A nanobody against a DUF433 domain protein

The starting design is a 118-residue nanobody that lays all three CDR loops on a largely helical face of its target, a DUF433 domain-containing protein from Alkalilimnicola ehrlichii.

The target sequence: MPVIDRITSDPHILDGQPHIRGTQLTVRSIIDALIKYRNCERLLAEHPELDPEDVRAAAEFAANHADSRLAC

The starting nanobody: EVQLVESGGGLVQPGGSLRLSCTASGMISSLDFMGWYRQAPGNQRELAATIGFGGLATYADSVKGRFTISRDKNTVYLQMNSLKPEDTAVYYCHLERIMLRGPNLDYWGQGTQVTVSS

The two are predicted to dock like this:
């Protein structure tokens, strides 16, 4: 599933921050968790609303926006 | 398979600067973290700095404020300023690939010597 289908933003949700569709988990929070855990299975255990492809989509989104408009 | 090619080590006086670089050849993943570990004689290998995509860096306390890591796609740079004799070590480029399932993969460079001596 393409990144655009999993990542969404809405100015009325989380101040327009990109997040996983159907959740309150921002791309930034997933990247912070990857830095903290360095382990995808641990991250998924802490966030049962995500699937592994959501984690890959967040990482790809962050890579394509490397100048980090993911603050907050 | 990923291969890491390092450069930039050498001998420098206390207070001096060096810049290390490391280029990864092969496939790069958005789940790759790159960085530098160092090992002085008689010590365990320790993290110096690491950076992921998105530009977020982590530093060991002993180098914070003196070392700066940066990344341009598959190449990482370590700018080392205000070098001290205790920074003398072999510096290893490292790539950690986070796997969606199972253990992470780790790739290491051959190491480059940094010597800080008067």
């Amino acid at each position: 599933m393409p990144v655009i289908d999993r990542i969404t933003s809405d100015p009325h949700i989380l101040d327009g921050q990109p997040h996983i569709r159907g959740t309150q988990l921002t791309v930034r929070s997933i990247i912070d968790a990857l830095i903290k855990y360095r382990n995808c299975e641990r991250l998924l255990a802490e966030h049962p609303e995500l699937d592994p492809e959501d984690v890959r989509a967040a990482a790809e989104f962050a890579a394509n926006h490397a100048d980090s408009r993911l603050a907050c | 398979e990923v291969q890491l090619v390092e450069s930039g080590g050498g001998l420098v006086q206390p207070g001096g600067s060096l810049r290390l670089s490391c280029t990864a050849s092969g496939m790069i993943s958005s789940l790759d973290f790159m960085g530098w570990y160092r090992q002085a004689p008689g010590n365990q290998r320790e993290l110096a700095a690491t950076i992921g995509f998105g530009g977020l860096a982590t530093y060991a306390d002993s180098v914070k404020g003196r070392f700066t890591i940066s990344r341009d796609k598959n190449t990482v740079y370590l700018q080392m300023n205000s070098l001290k004799p205790e920074d003398t070590a072999v510096y290893y480029c490292h790539l950690e690939r986070i796997m969606l399932r199972g253990p992470n993969l780790d790739y290491w460079g051959q190491g480059t010597q940094v010597t800080v001596s008067s």

Numbering is sequential along each chain and follows no antibody scheme. Nothing here is measured: every structure and every outcome comes from computation.

In CDR1, the binder's Ser30, Leu31 and Phe33 cover the target's Leu34, Ile35, Arg38, Ala59 and Glu60. In CDR2, Phe53 rests on target Ala63 and Leu56 on Ile35. In CDR3, Glu96 forms a salt bridge with target Arg38, Ile98 lies against Leu34 and the stretch from Arg38 to Cys40, and Leu100 meets Pro52 and Arg56. Replacements are always in the binder, and each variant is made from and compared with the best design so far, the incumbent.

The F33Y+L56K+N104F change is predicted to hurt binding badly. The variant has no reliable pose, so we can reason only from the old contacts. It adds a hydroxyl beside target Leu34 and Ile35, puts a charge near Ile35, and removes the side chain that hydrogen-bonds to the backbone of Arg38. Any of these could be costly.

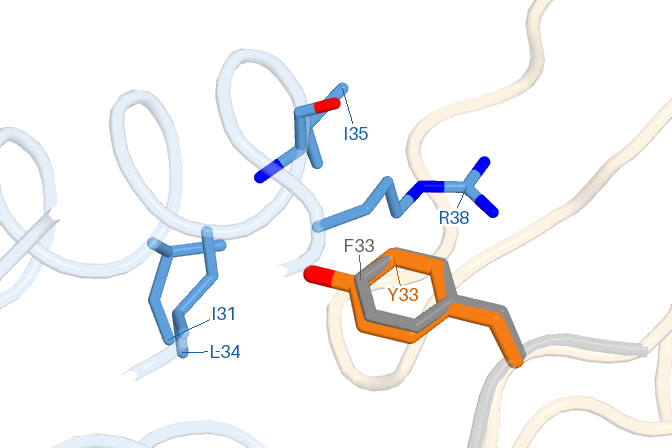
F33Y on the incumbent's pose near target Leu34, Ile35 and Arg38, with the old side chain gray, the new one orange and target residues blue. Dashes in these pictures mark polar contacts in a single prediction; a bond that most other predictions lack is treated as absent in the text.

For S30R+E96Q+M99F, predicted affinity declines steeply, and again the pose is uncertain. Glutamine cannot reproduce the salt bridge to target Arg38, while arginine brings much more bulk beside Ala59 and Glu60. The binder's Met99 only grazes Cys40 in the incumbent. The three effects cannot be separated.

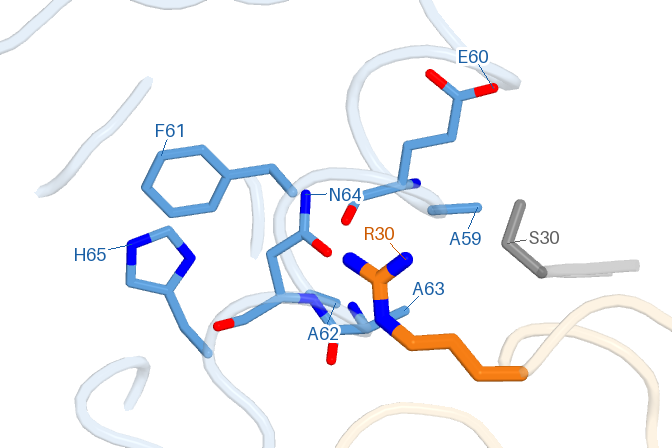
S30R on the incumbent's pose, with target residues Ala59 to His65.

The binder bearing F33Y+T58A is predicted to fall far short of the incumbent, with no dependable placement. Since its original Thr58 hardly reaches target Ile35, suspicion falls on Tyr33, whose hydroxyl may suit a nonpolar patch poorly. That remains an inference.

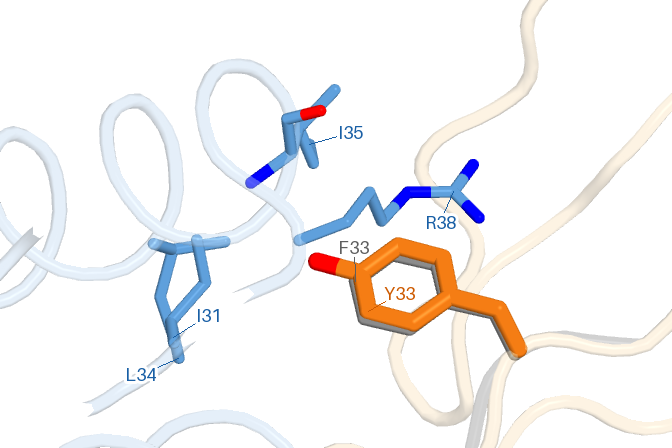
F33Y on the incumbent's pose, beside target Ile31, Leu34, Ile35 and Arg38.

With S30M+F33D, predicted affinity falls sharply and no clear pose emerges. Aspartate might seem a natural partner for target Arg38, but it gives up the ring that covers Leu34 and Ile35. Methionine may also crowd Ala59 and Glu60.

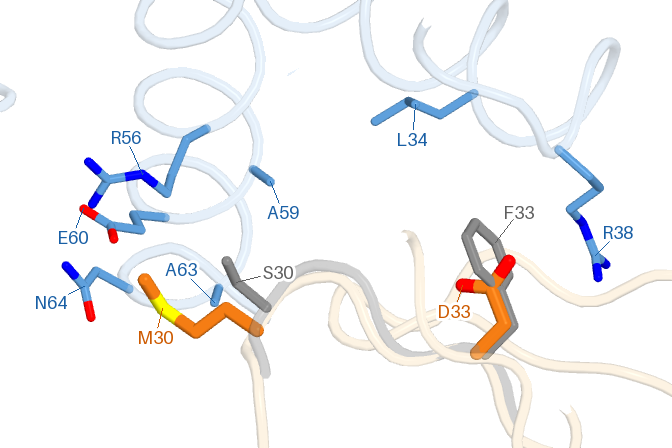
S30M+F33D on the incumbent's pose, near target Leu34, Arg38, Ala59 and Glu60.

Modelled engagement by the L56E+E96Y variant wanes greatly, leaving its position unresolved. It swaps a nonpolar partner of target Ile35 for an acid and takes away the acid paired with Arg38. Both are plausible chemical mismatches.

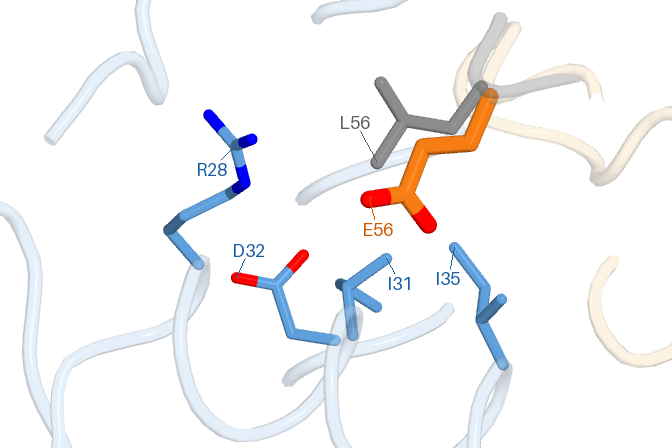
L56E on the incumbent's pose, near target Arg28, Ile31, Asp32 and Ile35.

When A57P+T58Q is introduced, predicted binding improves, and this variant becomes the incumbent. Gln58 reaches further than threonine, packing against target Ile35 and hydrogen-bonding to Arg38. Pro57, like the alanine before it, has no lasting contact, though it could help by stiffening the loop.

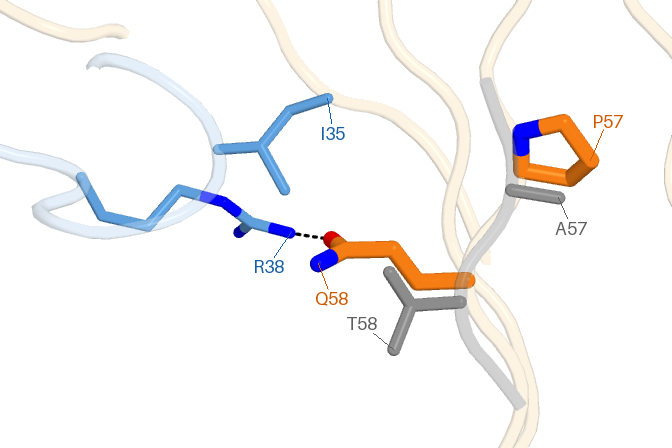
A57P+T58Q beside target Ile35 and Arg38.

The F53Y+N104D change is predicted to hurt binding severely, and yields no trustworthy pose. Tyrosine adds a polar group to the ring resting on target Ala63. Aspartate cannot donate a hydrogen bond as asparagine can, which may undo the link to the Arg38 backbone.

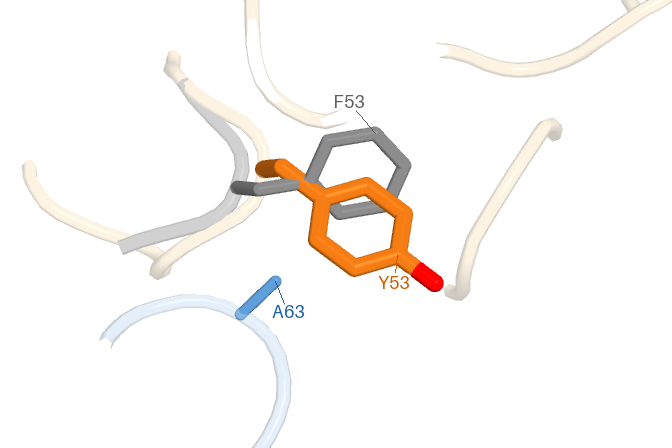
F53Y on the incumbent's pose, beside target Ala63.

For L56V+N104A, computed affinity drops far below the incumbent's, with the placement again in doubt. Valine stays nonpolar but may be too short for target Ile35 and Ala71, which the binder's Leu56 now touches. Alanine at 104 has no side-chain hydrogen bond to offer.

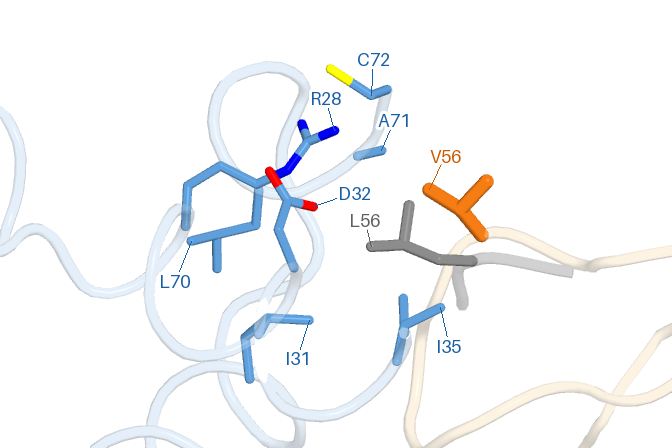
L56V on the incumbent's pose, near target Ile31, Ile35 and Ala71.

The binder bearing G52L+I98L is predicted to outperform the incumbent by a wide margin, and takes its place. Leu52 packs on target Ile31 and Leu34, where glycine had no regular contact. Leu98 keeps Leu34, Arg38 and Cys40 but leaves Asn39. Elsewhere the binder's Leu31 gains Cys40, Phe53 gains Ala66 and Leu100 gains Val55, while Leu56 loses Ile35. Fuller nonpolar packing is a likely explanation, though neither replacement is tested alone.

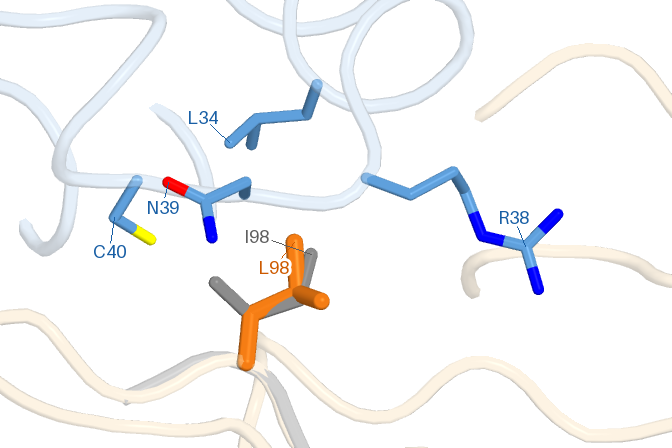
I98L among target Leu34, Arg38, Asn39 and Cys40.

With G54A+G55Y+M99R, predicted affinity rises, and all three are carried forward. Tyr55 hydrogen-bonds to the backbone of target Ala62 and packs on Asp67, an anchor that a glycine side chain cannot supply. Ala54 has no stable contact, and Arg99 merely brushes Cys40. The loop also settles differently: Phe53 trades Ala66 for Ile31, Ala59 and Ala62, and Leu52 leaves Ile31 and Leu34 to lie, with Leu56, against Ile35.

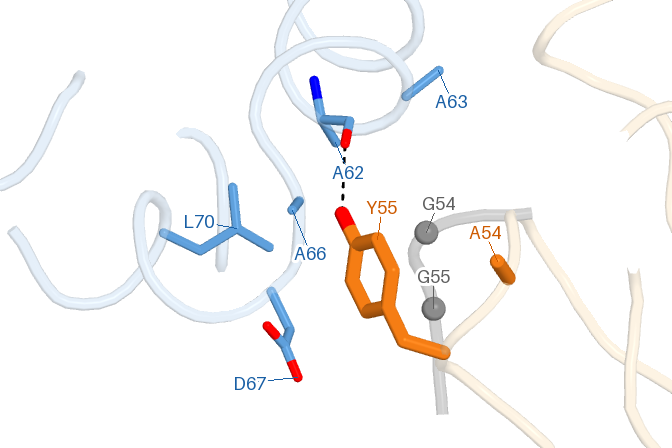
G54A+G55Y near target Ala62, Ala63 and Asp67, with the old binder laid onto the new pose.

Predicted engagement by the R97E+L98I variant weakens greatly. Local contacts do not explain this, since position 97 stays off the target and Ile98 meets Arg38, Asn39 and Cys40 just as leucine does. Further away, the binder's Ser30 loses Ala59 and Glu60, and Tyr55 loses Asp67. The charge reversal or the altered branching may shift how the nanobody sits.

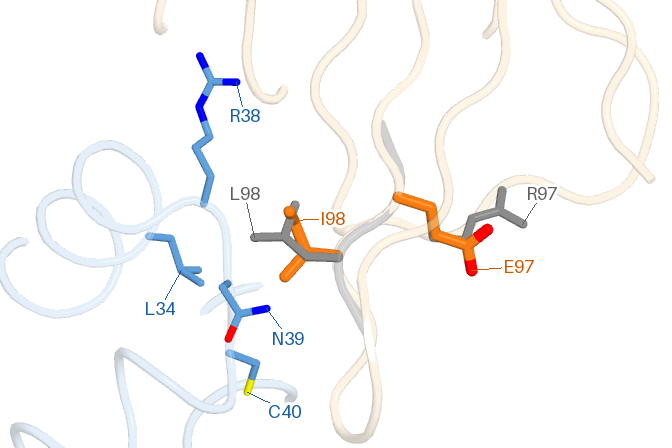
R97E+L98I, with target Leu34, Arg38, Asn39 and Cys40.

When L31M+L56P is introduced, predicted binding is weakened. Met31 keeps target Ala59 but exchanges Leu34 for Cys40, and Pro56 gives up Ile35 for a glancing touch on Ala71. The binder's Tyr55 moves from Ala62 and Asp67 to pack and hydrogen-bond with Arg28, while Ala54 gains Ala66. These new contacts apparently do not repay the losses.

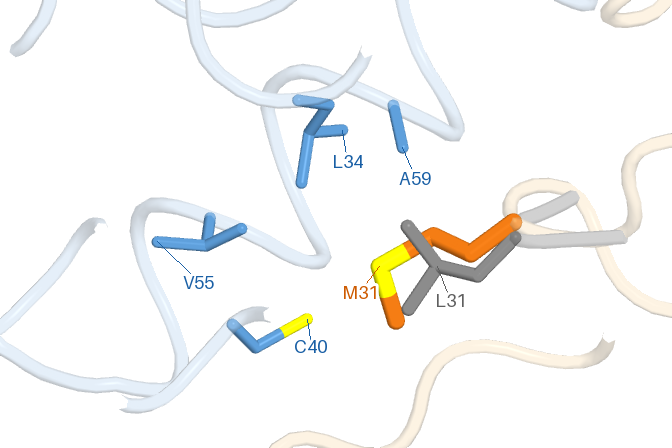
L31M beside target Leu34, Cys40, Val55 and Ala59.

The L52M+E96L+L98F change is predicted to hurt binding greatly. Leu96 cannot form the salt bridge to target Arg38, and Met52 leaves Ile35 and only skims Ile31 and Leu34. Phe98 reaches Leu34 in place of Asn39, but the binder's Leu31 loses Leu34, Phe33 loses Arg38 and Leu56 loses Ile35. Lost charge pairing and a bulkier ring may both loosen the fit.

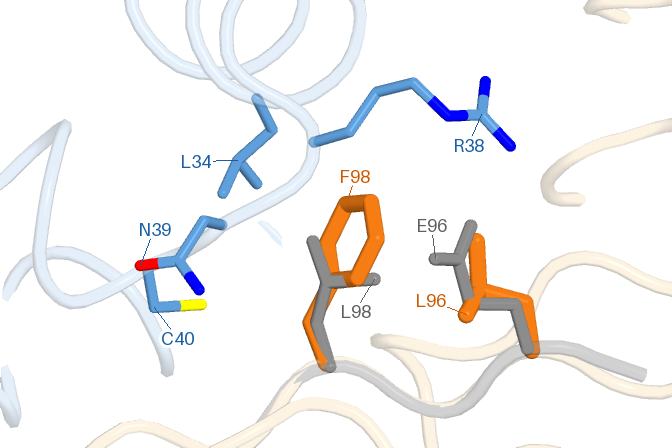
E96L+L98F beside target Leu34, Arg38, Asn39 and Cys40.

For S30R+F33Y, predicted affinity declines steeply. Arg30 looks productive, adding a salt bridge to target Glu60, a hydrogen bond to Asn64 and packing on Ala63. Yet Tyr33 loses Ile35, and the binder's Leu31 loses Leu34. Phe53 leaves Ala62, and Tyr55 packs there without its hydrogen bond. Added polar contacts, it seems, need not offset disturbed nonpolar packing.

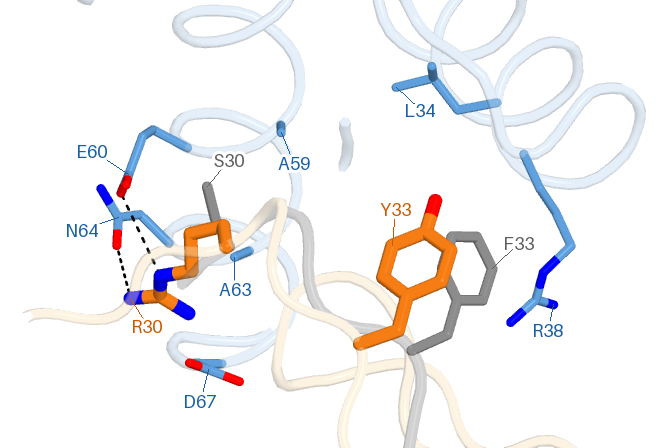
S30R+F33Y, with target Leu34, Arg38, Glu60 and Asn64.

The binder bearing Y55R+L100I is predicted to underperform the incumbent. Arg55 packs on target Ala66 and hydrogen-bonds to its backbone, abandoning Ala62 and Asp67. Ile100 keeps Pro52, Val55 and Arg56 and adds Cys40, so the loss of tyrosine is the likelier cause.

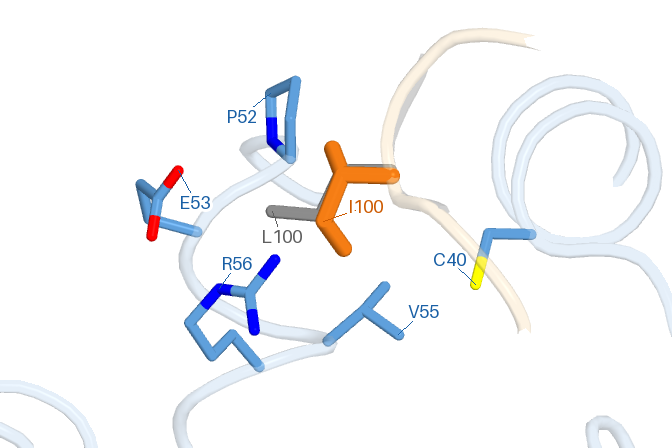
L100I among target Cys40, Pro52, Val55 and Arg56.

With Q58D+R101Y, predicted affinity stays about where it was, and the incumbent is retained. The shorter Asp58 loses target Ile35 and Arg38, while Tyr101 packs on Pro52, where arginine only grazed Glu41. Either the effects cancel or neither position matters much in this design.

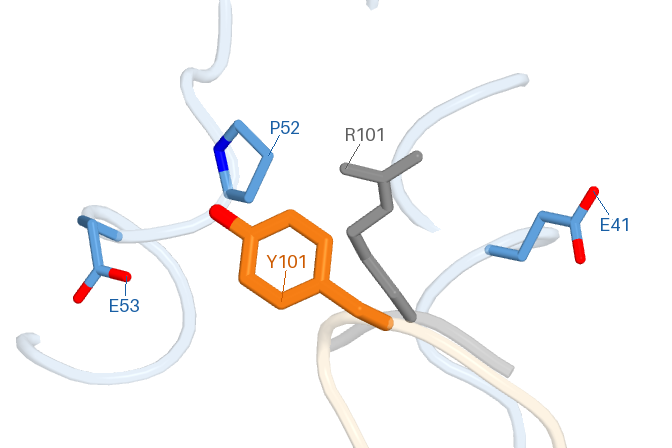
R101Y near target Glu41, Pro52 and Glu53.

Modelled engagement by the Y55G+L98I variant wanes. Glycine gives up the hold on target Ala62 and Asp67. Ile98 keeps leucine's partners and adds Leu34, but the binder's Phe53 loses Ala59 and Leu100 loses Val55. The result fits a useful role for Tyr55, although isoleucine may share the responsibility.

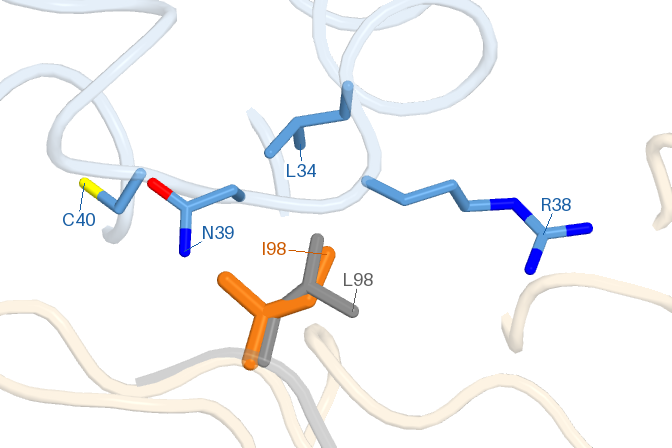
L98I beside target Leu34, Arg38, Asn39 and Cys40.

The best design overall carries G52L+G54A+G55Y+A57P+T58Q+I98L+M99R. It is predicted to bind far better than the start, and its interface is modelled with confidence.

The final sequence: EVQLVESGGGLVQPGGSLRLSCTASGMISSLDFMGWYRQAPGNQRELAATILFAYLPQYADSVKGRFTISRDKNTVYLQMNSLKPEDTAVYYCHLERLRLRGPNLDYWGQGTQVTVSS

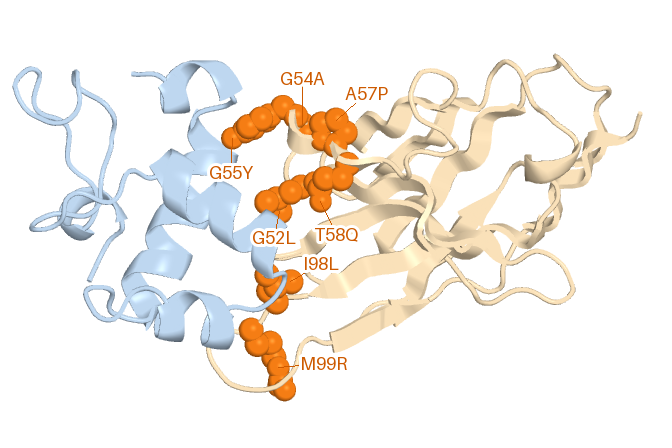
The whole final complex, with the target pale blue, the binder pale orange and side chains that differ from the start as orange spheres.

What does this target want from a binder? Since every variant combines replacements, the preferences at single positions are inferred. The predictions favor nonpolar cover over target Ile31, Leu34, Ile35, Ala59 and Ala63, supplied by the binder's Leu31, Phe33, Leu52, Phe53 and Leu56. They favor leucine at 98 against target Arg38 to Cys40, and an aliphatic side chain at 100 against Pro52, Val55 and Arg56.

Around that packing, they favor Glu96 paired with target Arg38, Asn104 bonded to its backbone, Tyr55 reaching Ala62 and Asp67, and a small serine at 30. The binder's Gly102 adds a backbone hydrogen bond to Glu41, while positions 58 and 101 appear more negotiable. The predictions argue against hydroxyls on the rings at 33 and 53, charged or shortened side chains at 33 and 56, and losing the acid at 96 or the amide at 104.